# Reshaping a minibinder against a phage VRR-NUC domain protein

Our starting design was a 71-residue minibinder, modelled with its second and third helices lying against a largely helical face of the target, a VRR-NUC domain containing protein from an uncultured Caudovirales phage. Every structure and binding effect here, however plausible, was computed rather than measured.

The target: MTPEGLVKKTIKAMLSHHKVYYTMPLGAGFGVAGVPDFLCCVDGVFLAVEAKAGKGKTTALQDRQLAAIQAAGGHALVIREKNINELEEKLIWIKQNSTALRR

The starting binder: MSSSSSSLAAARRRAKSKKFLSDFLKDLIERVERHHHHHHDDDSEEELEREIDREIKEAIPAYSDYLESRQ

The two are predicted to dock like this:
């Protein structure tokens, strides 16, 4: 078990607690490079989550994917131990404001 | 389980700040890193994983309840 693996376990538990649909794309060399670890549908809202731990950084390919998601109208977060609360707050905000976002 | 009920009560007492999950995760990471430094057997690793899974399952609802109570 790695530090990043612990961050991913916590993200999974949080998404499951809020009954969020998500998938974790496999990075088996066949898909688009830099795709975030978690692709989620939160009450119809697209949310991508990239997990990091410690001093781990997003790559340029990951940054391009996160930016492309935001440009398309989705949400994107990079989550590590120091900001894990941001995911919980984002999920609650989306669920409280999902009707407004659909306007 | 009764231990789950006791652990949830303890988690709720600690889930009184926006830093709760951050501090919780930092503690988990330090415990895993400390375990790998001193332990290398598979049974010990599996027991640590089960313990961590229980703690995560308790911490998340406790923090959610805290945030929702702040509305």
């Amino acid at each position: 078990m790695t530090p990043e693996g612990l961050v991913k376990k916590t993200i999974k538990a949080m998404l499951s607690h809020h009954k969020v649909y998500y998938t974790m794309p496999l990075g088996a060399g066949f898909g688009v490079a830099g795709v975030p670890d978690f692709l989620c549908c939160v009450d119809g809202v697209f949310l991508a989550v990239e997990a990091k731990a410690g001093k781990g950084k997003t790559t340029a390919l990951q940054d391009r994917q996160l930016a492309a998601i935001q440009a398309a109208g989705g949400h994107a977060l990079v989550i590590r131990e120091k900001n894990i609360n941001e995911l919980e707050e984002k999920l609650i905000w989306i669920k409280q404001n999902s009707t407004a976002l659909r306007r | 389980m009764s231990s789950s009920s006791s652990s949830l009560a303890a988690a709720r007492r600690r889930a009184k700040s926006k830093k709760f999950l951050s501090d919780f995760l930092k503690d988990l990471i330090e415990r895993v890193e400390r375990h790998h430094h001193h332990h290398h057997d598979d049974d010990s690793e599996e027991e640590l994983e089960r313990e961590i899974d229980r703690e995560i399952k308790e911490a998340i609802p406790a923090y959610s309840d805290y945030l929702e109570s702040r509305q």

On binder helix 2, L21, L25, I29 and V32 covered a strip running from target I84 past T10 and L6 to M1. On helix 3, I52, I56 and I60 followed the target's first helix, D53 formed a salt bridge with target K9, and S64 hydrogen-bonded to target H17 and E88. Each step made a few swaps in the incumbent, the best design up to that point.

## L25→N and K26→R

What L25→N and K26→R produced was far weaker predicted binding. Binder L25 had nestled among target T10, E81 and I84, with K26 beside E81 and K82. The variant could not be placed reliably. Arginine preserves the charge, so I suspect the small, polar asparagine, which is costly to bury. We kept neither swap.

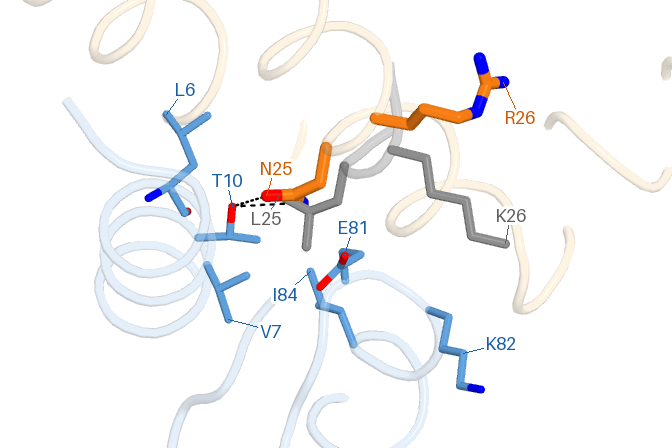
L25→N and K26→R near target T10, E81, K82 and I84, with old side chains gray, new ones orange and target residues blue. Here and below, any dashes link polar atoms that lie close in one sampled model; the description keeps to bonds found in a majority of the models.

## E33→V, E45→R and P61→I

Against the incumbent, the E33→V, E45→R, P61→I variant lost heavily on predicted affinity. Binder E33 had touched target P3, E45 had hydrogen-bonded to the backbone of M1, and P61 had rested on H17. With no trustworthy pose, we could not apportion the blame, and the incumbent stayed.

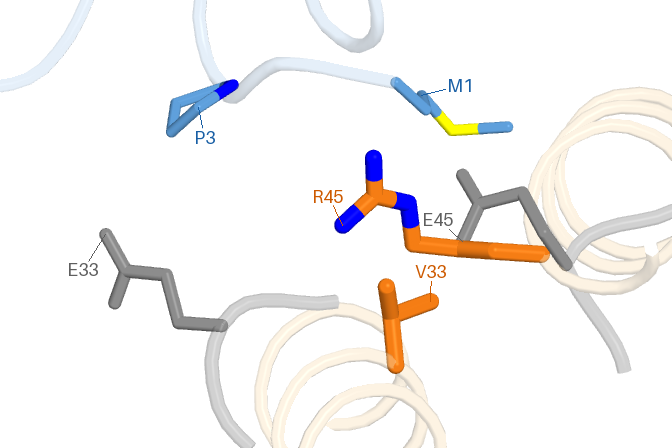
E33→V and E45→R, overlaid on the earlier pose, near target M1 and P3.

## I56→L and Q71→E

The modelled interface after I56→L and Q71→E was plausibly much less stable. Isoleucine had leaned on target K9, whereas leucine only grazed K9 and T10. Nearby, binder I60 lost target M14 and H17, and P61 lost H17. At the tail, a faint contact with target Q96 vanished. Leucine branches differently and may have seated helix 3 less well. Both swaps were dropped.

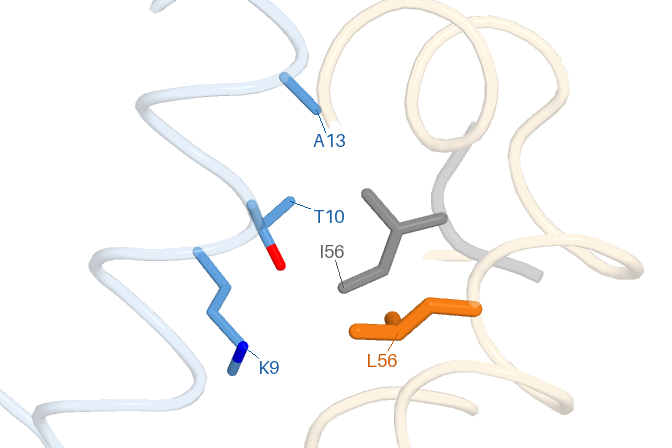
I56→L beside target K9, T10 and A13.

## L21→F and E45→P

The L21→F, E45→P mutant was classified as strongly affinity-reducing in the prediction. Phenylalanine kept leucine's contact with target I84 and reached M14 as well. Proline, however, gave up the hydrogen bond to target M1, and its ring can disturb a helix. The extra reach did not rescue the pair, so neither was kept.

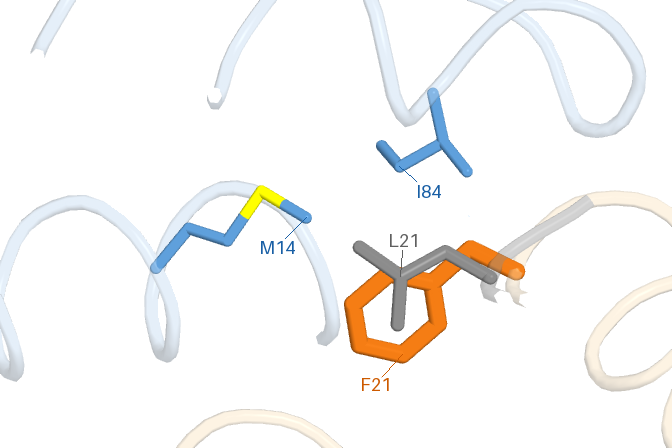
L21→F beside target M14 and I84.

## L25→F and L28→Q

With L25→F and L28→Q included, the binder was expected to underperform the incumbent badly. The ring at 25 traded target T10 for L6 and V7, while position 28 still only brushed L6. Binder S22 and K26 lost their links to target E81, and E33 left P3. Perhaps the bulkier ring nudged helix 2 out of place. The incumbent stood.

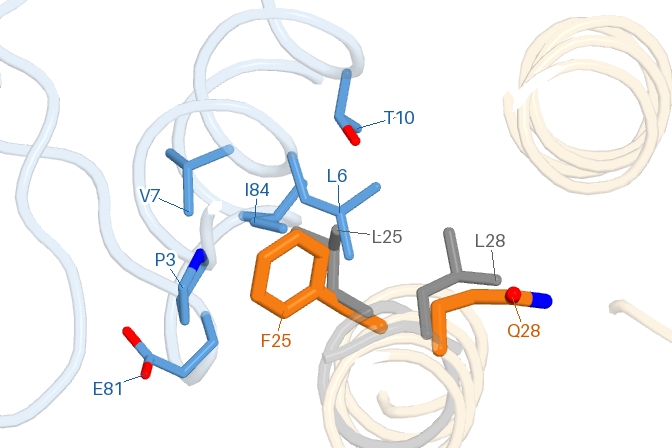
L25→F and L28→Q near target L6, V7, T10, E81 and I84.

## D53→P and L67→Y

Following D53→P and L67→Y, the target was predicted to be bound far worse than by the incumbent. Proline removed the charge paired with target K9 and put a helix breaker in mid-helix. Tyrosine replaced a leucine lying against target E88 and I92. Either might explain why no dependable pose emerged, and both were discarded.

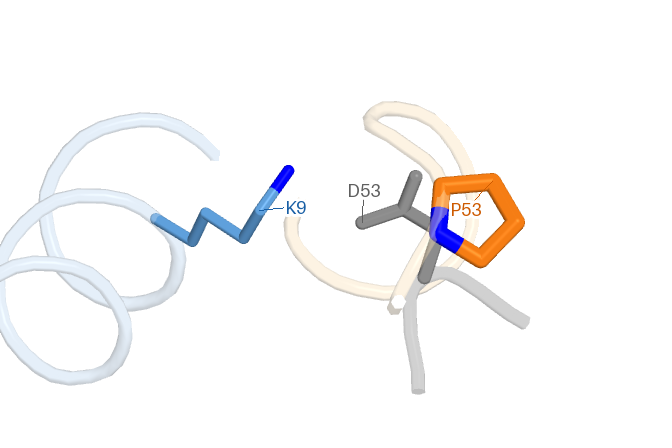
D53→P, overlaid on the earlier pose, near target K9.

## S22→W and L25→H

S22→W and L25→H produced weaker predicted binding. Tryptophan lay against target E81 and K82 but lacked serine's hydrogen bond to the E81 backbone. Histidine retained leucine's neighbours, added target L6 and hydrogen-bonded to T10. Yet binder K26 left target E81, E33 left P3, and S64 lost its bond to H17. As with phenylalanine, a ring at 25 may have unsettled the fit. We set both aside.

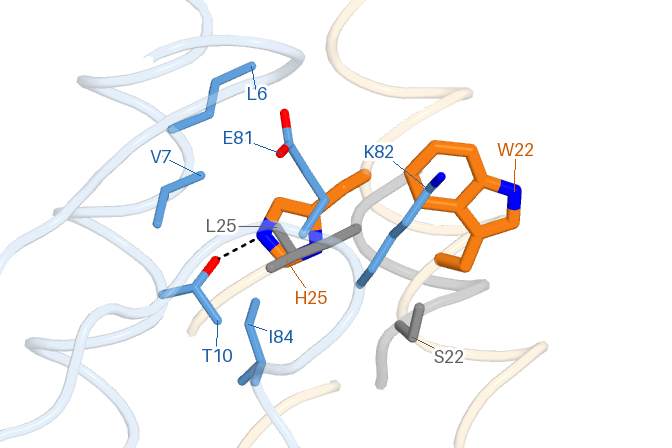
L25→H and S22→W near target L6, T10, E81, K82 and I84.

## H36→M and L67→M

Against the incumbent, the H36→M, L67→M variant won on predicted affinity. M36 lightly touched target P3 as well as M1, while M67 kept E88 and released I92. Binder E68 now met target H18 and I92, and Q71 hydrogen-bonded to Q96, although S64 lost its bond to H17. Flexible methionine may have let the end of helix 3 settle, but neither swap was tested alone. Both entered the new incumbent.

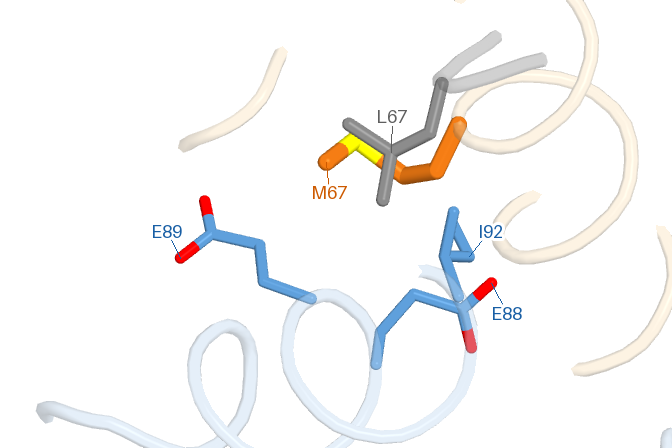
L67→M beside target E88, E89 and I92.

## S7→A and I60→V

After S7→A and I60→V, the modelled interface was plausibly far less stable. Binder S7 had made no lasting contact, while I60 had covered target T10, A13 and M14. Valine is just one carbon smaller, yet the variant found no reliable placement. The contacts did not settle why, and we kept the incumbent.

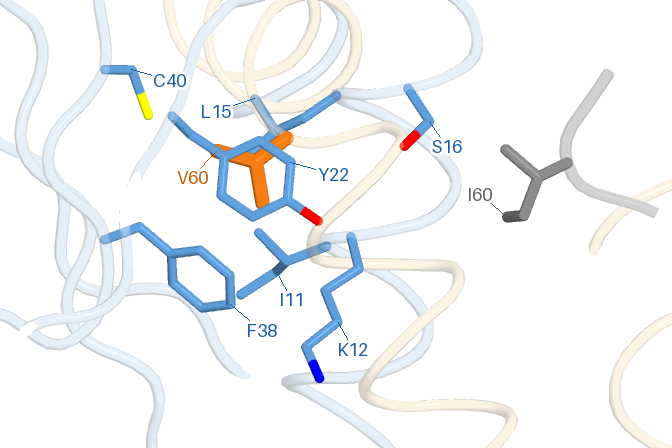
I60→V, overlaid on the earlier pose, with target residues including I11, K12, L15 and Y22.

## L21→I, L48→F and S64→T

The prediction classed the L21→I, L48→F, S64→T mutant as affinity-reducing. Position 21 still met target I84, position 48 stayed off the target, and threonine preserved the hydrogen bond to E88. The losses lay elsewhere: binder K26 left target E81 and K82, and Q71 left Q96. Isoleucine and threonine branch close to the backbone, which might have shifted the helices. None was retained.

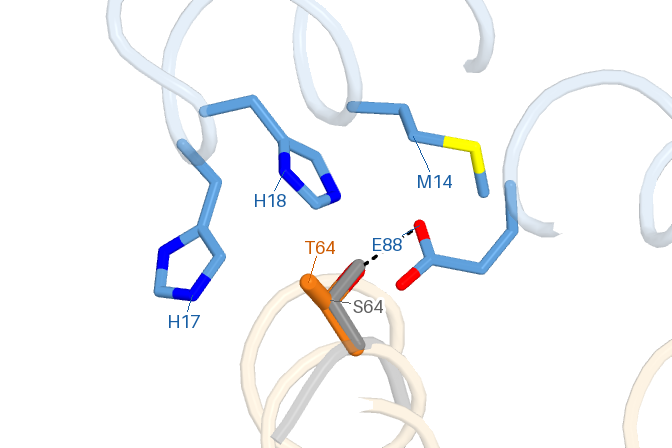
S64→T near target M14, H17, H18 and E88.

## K26→S, I60→V and Y63→N

With K26→S, I60→V and Y63→N included, the binder was expected to outbind the incumbent. Serine withdrew from target K82 and only skimmed E81. Valine gave up target T10 but held A13 and M14. Where tyrosine had rested on target E88, asparagine hydrogen-bonded to N85. The backbone of binder K18 also bonded to N85, and M67 moved against it, while S22 lost its hydrogen bond to target E81.

These smaller side chains may have let the binder close around target N85, though no single swap could be credited. Notice, too, that I60→V had failed alongside S7→A, so its company mattered. All three swaps entered the new incumbent.

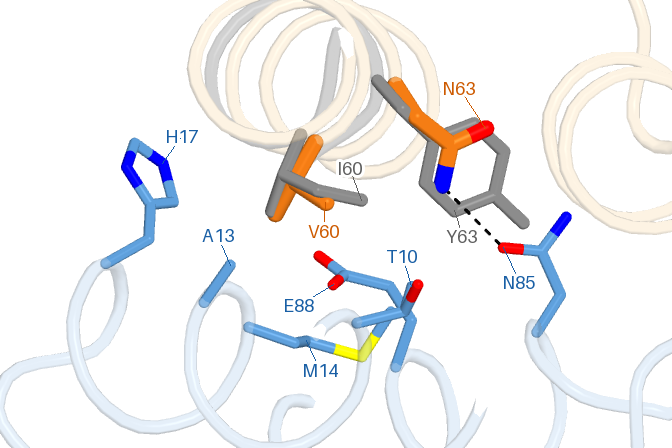
I60→V and Y63→N near target A13, M14, N85 and E88.

## R34→E, M36→E and L48→F

Following R34→E, M36→E and L48→F, the target was predicted to be bound much worse than by the incumbent. Positions 34 and 48 remained off the target, and E36 only grazed M1. Despite some new contacts, binder L25 and I52 lost target L6, and the incumbent's salt bridge from E49 to target K9 broke. Indirect rearrangement seemed a likely cause. All three were dropped.

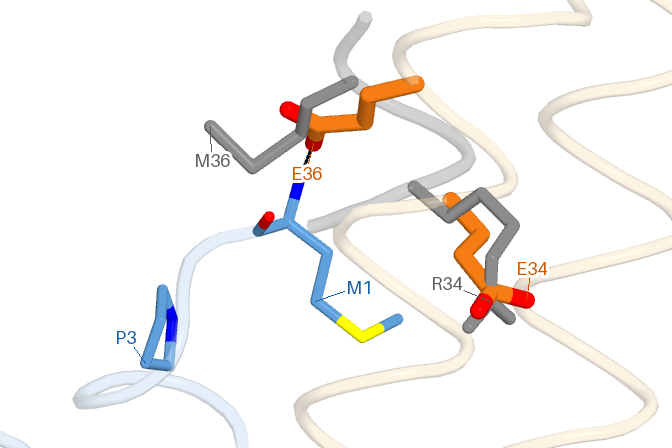
M36→E and R34→E near target M1 and P3.

## L21→M, M36→E and L48→F

L21→M, M36→E and L48→F produced far weaker predicted binding. Methionine added target N85 to its I84 contact, and E36 hydrogen-bonded to the T2 backbone. But binder L25 and V32 left target L6, and E49 again parted from K9. The repeated losses pointed toward the shared swaps. F48 never engaged the target, yet every variant carrying it lost, perhaps through altered packing within the binder. The incumbent remained.

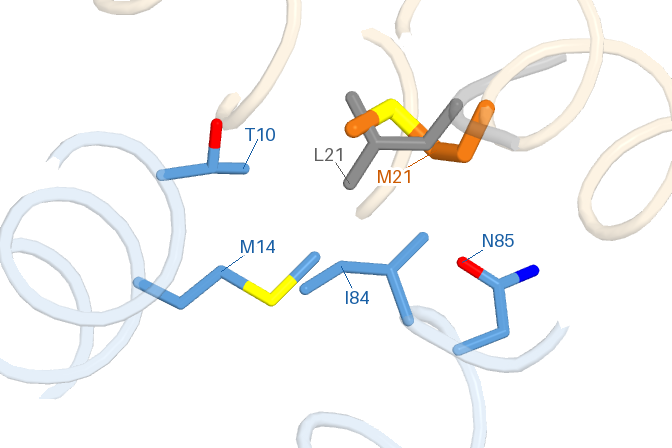
L21→M near target T10, M14, I84 and N85.

## K18→Q, L21→R and L25→V

Against the incumbent, the K18→Q, L21→R, L25→V variant lost by a wide margin on predicted affinity. Binder K18 had bonded to target N85 through its backbone, which glutamine could also supply. More suspect were the charge introduced beside target I84 and the shortening of L25, which had spanned target L6, V7, T10, E81 and I84. No convincing pose emerged, and nothing was kept.

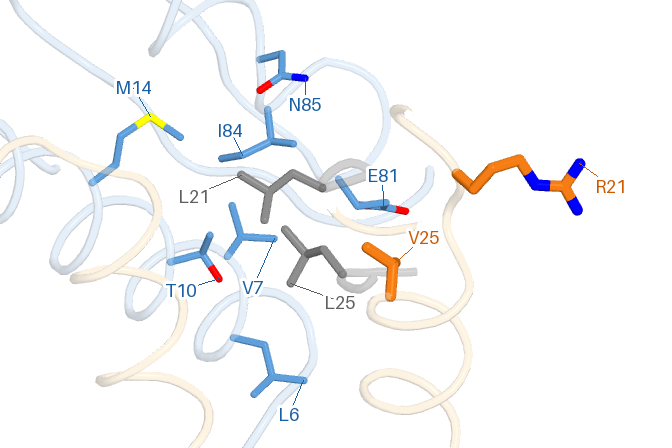
L25→V and L21→R, overlaid on the earlier pose, near target L6, V7, T10 and I84.

## K18→P and M67→I

The modelled interface after K18→P and M67→I was plausibly much less stable. Position 18 lost its bond to target N85, perhaps because proline has no backbone NH and restricts a loop's shape. Isoleucine kept none of methionine's contacts with target N85, E88 and E89. The whole binder shifted, with L21 moving from target I84 to M14 and H17. We rejected both swaps.

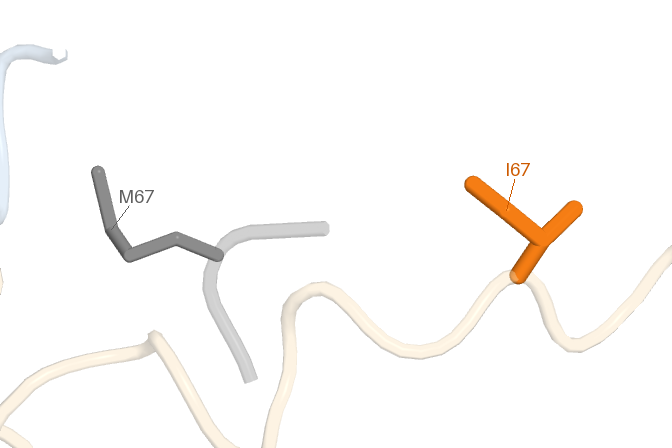
M67→I, with the old binder overlaid on the new pose and no target residue near enough to draw.

## S22→G and E33→D

The S22→G, E33→D mutant was classified as strongly affinity-reducing in the prediction. Glycine lost target K82 and only brushed E81 and I84, while the shorter aspartate no longer reached P3. Binder K18 also lost its bond to target N85. Glycine may have loosened helix 2 just as its other end lost a foothold. Neither swap was adopted.

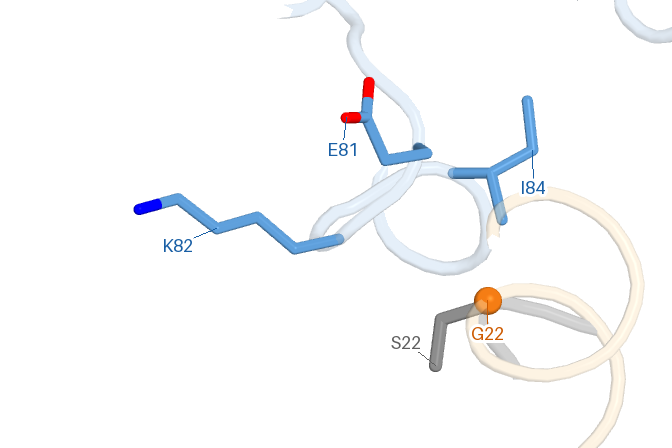
S22→G near target E81, K82 and I84.

## The resulting design

The best design overall carried K26→S, H36→M, I60→V, Y63→N and L67→M. It was predicted to bind far better than the start, with a confidently modelled interface.

Its sequence: MSSSSSSLAAARRRAKSKKFLSDFLSDLIERVERHMHHHHDDDSEEELEREIDREIKEAVPANSDYMESRQ

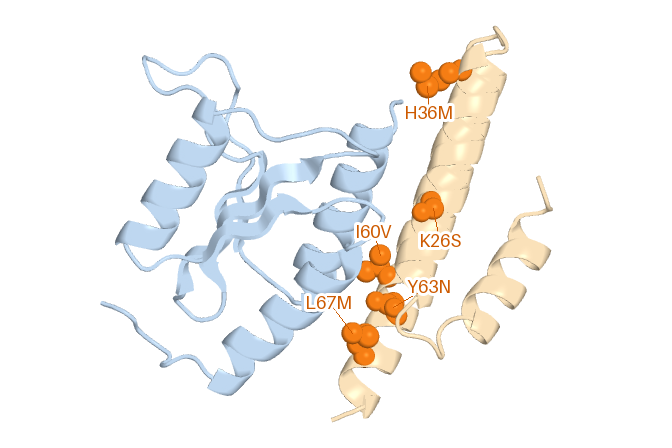
The whole final complex, with the target pale blue, the binder pale orange and side chains that differ from the start as orange spheres.

## What this target wants

The predictions favor an aliphatic core: binder L21 on target I84, L25 among L6, V7, T10 and I84, I29 on P3, V32 and I52 on M1 and L6, I56 along K9, and V60 on A13 and M14. Every variant replacing L21 or L25 fared worse, though always with other swaps present.

Around that core, they favor acidic E49 and D53 facing target K9, serine at 22 beside K82, and glutamate at 33 reaching P3. Near target N85 and E88, they favor small hydrogen-bonding side chains at 63 and 64, a flexible methionine at 67, and a backbone at 18 that can bond to N85.

They argue, tentatively, against new prolines or glycines in the contacting helices, proline at 18, rings or polar groups at 25, and glutamate at 36 together with phenylalanine at 48. An added contact was no guarantee of better predicted binding, so judge each swap by what happens across the whole interface.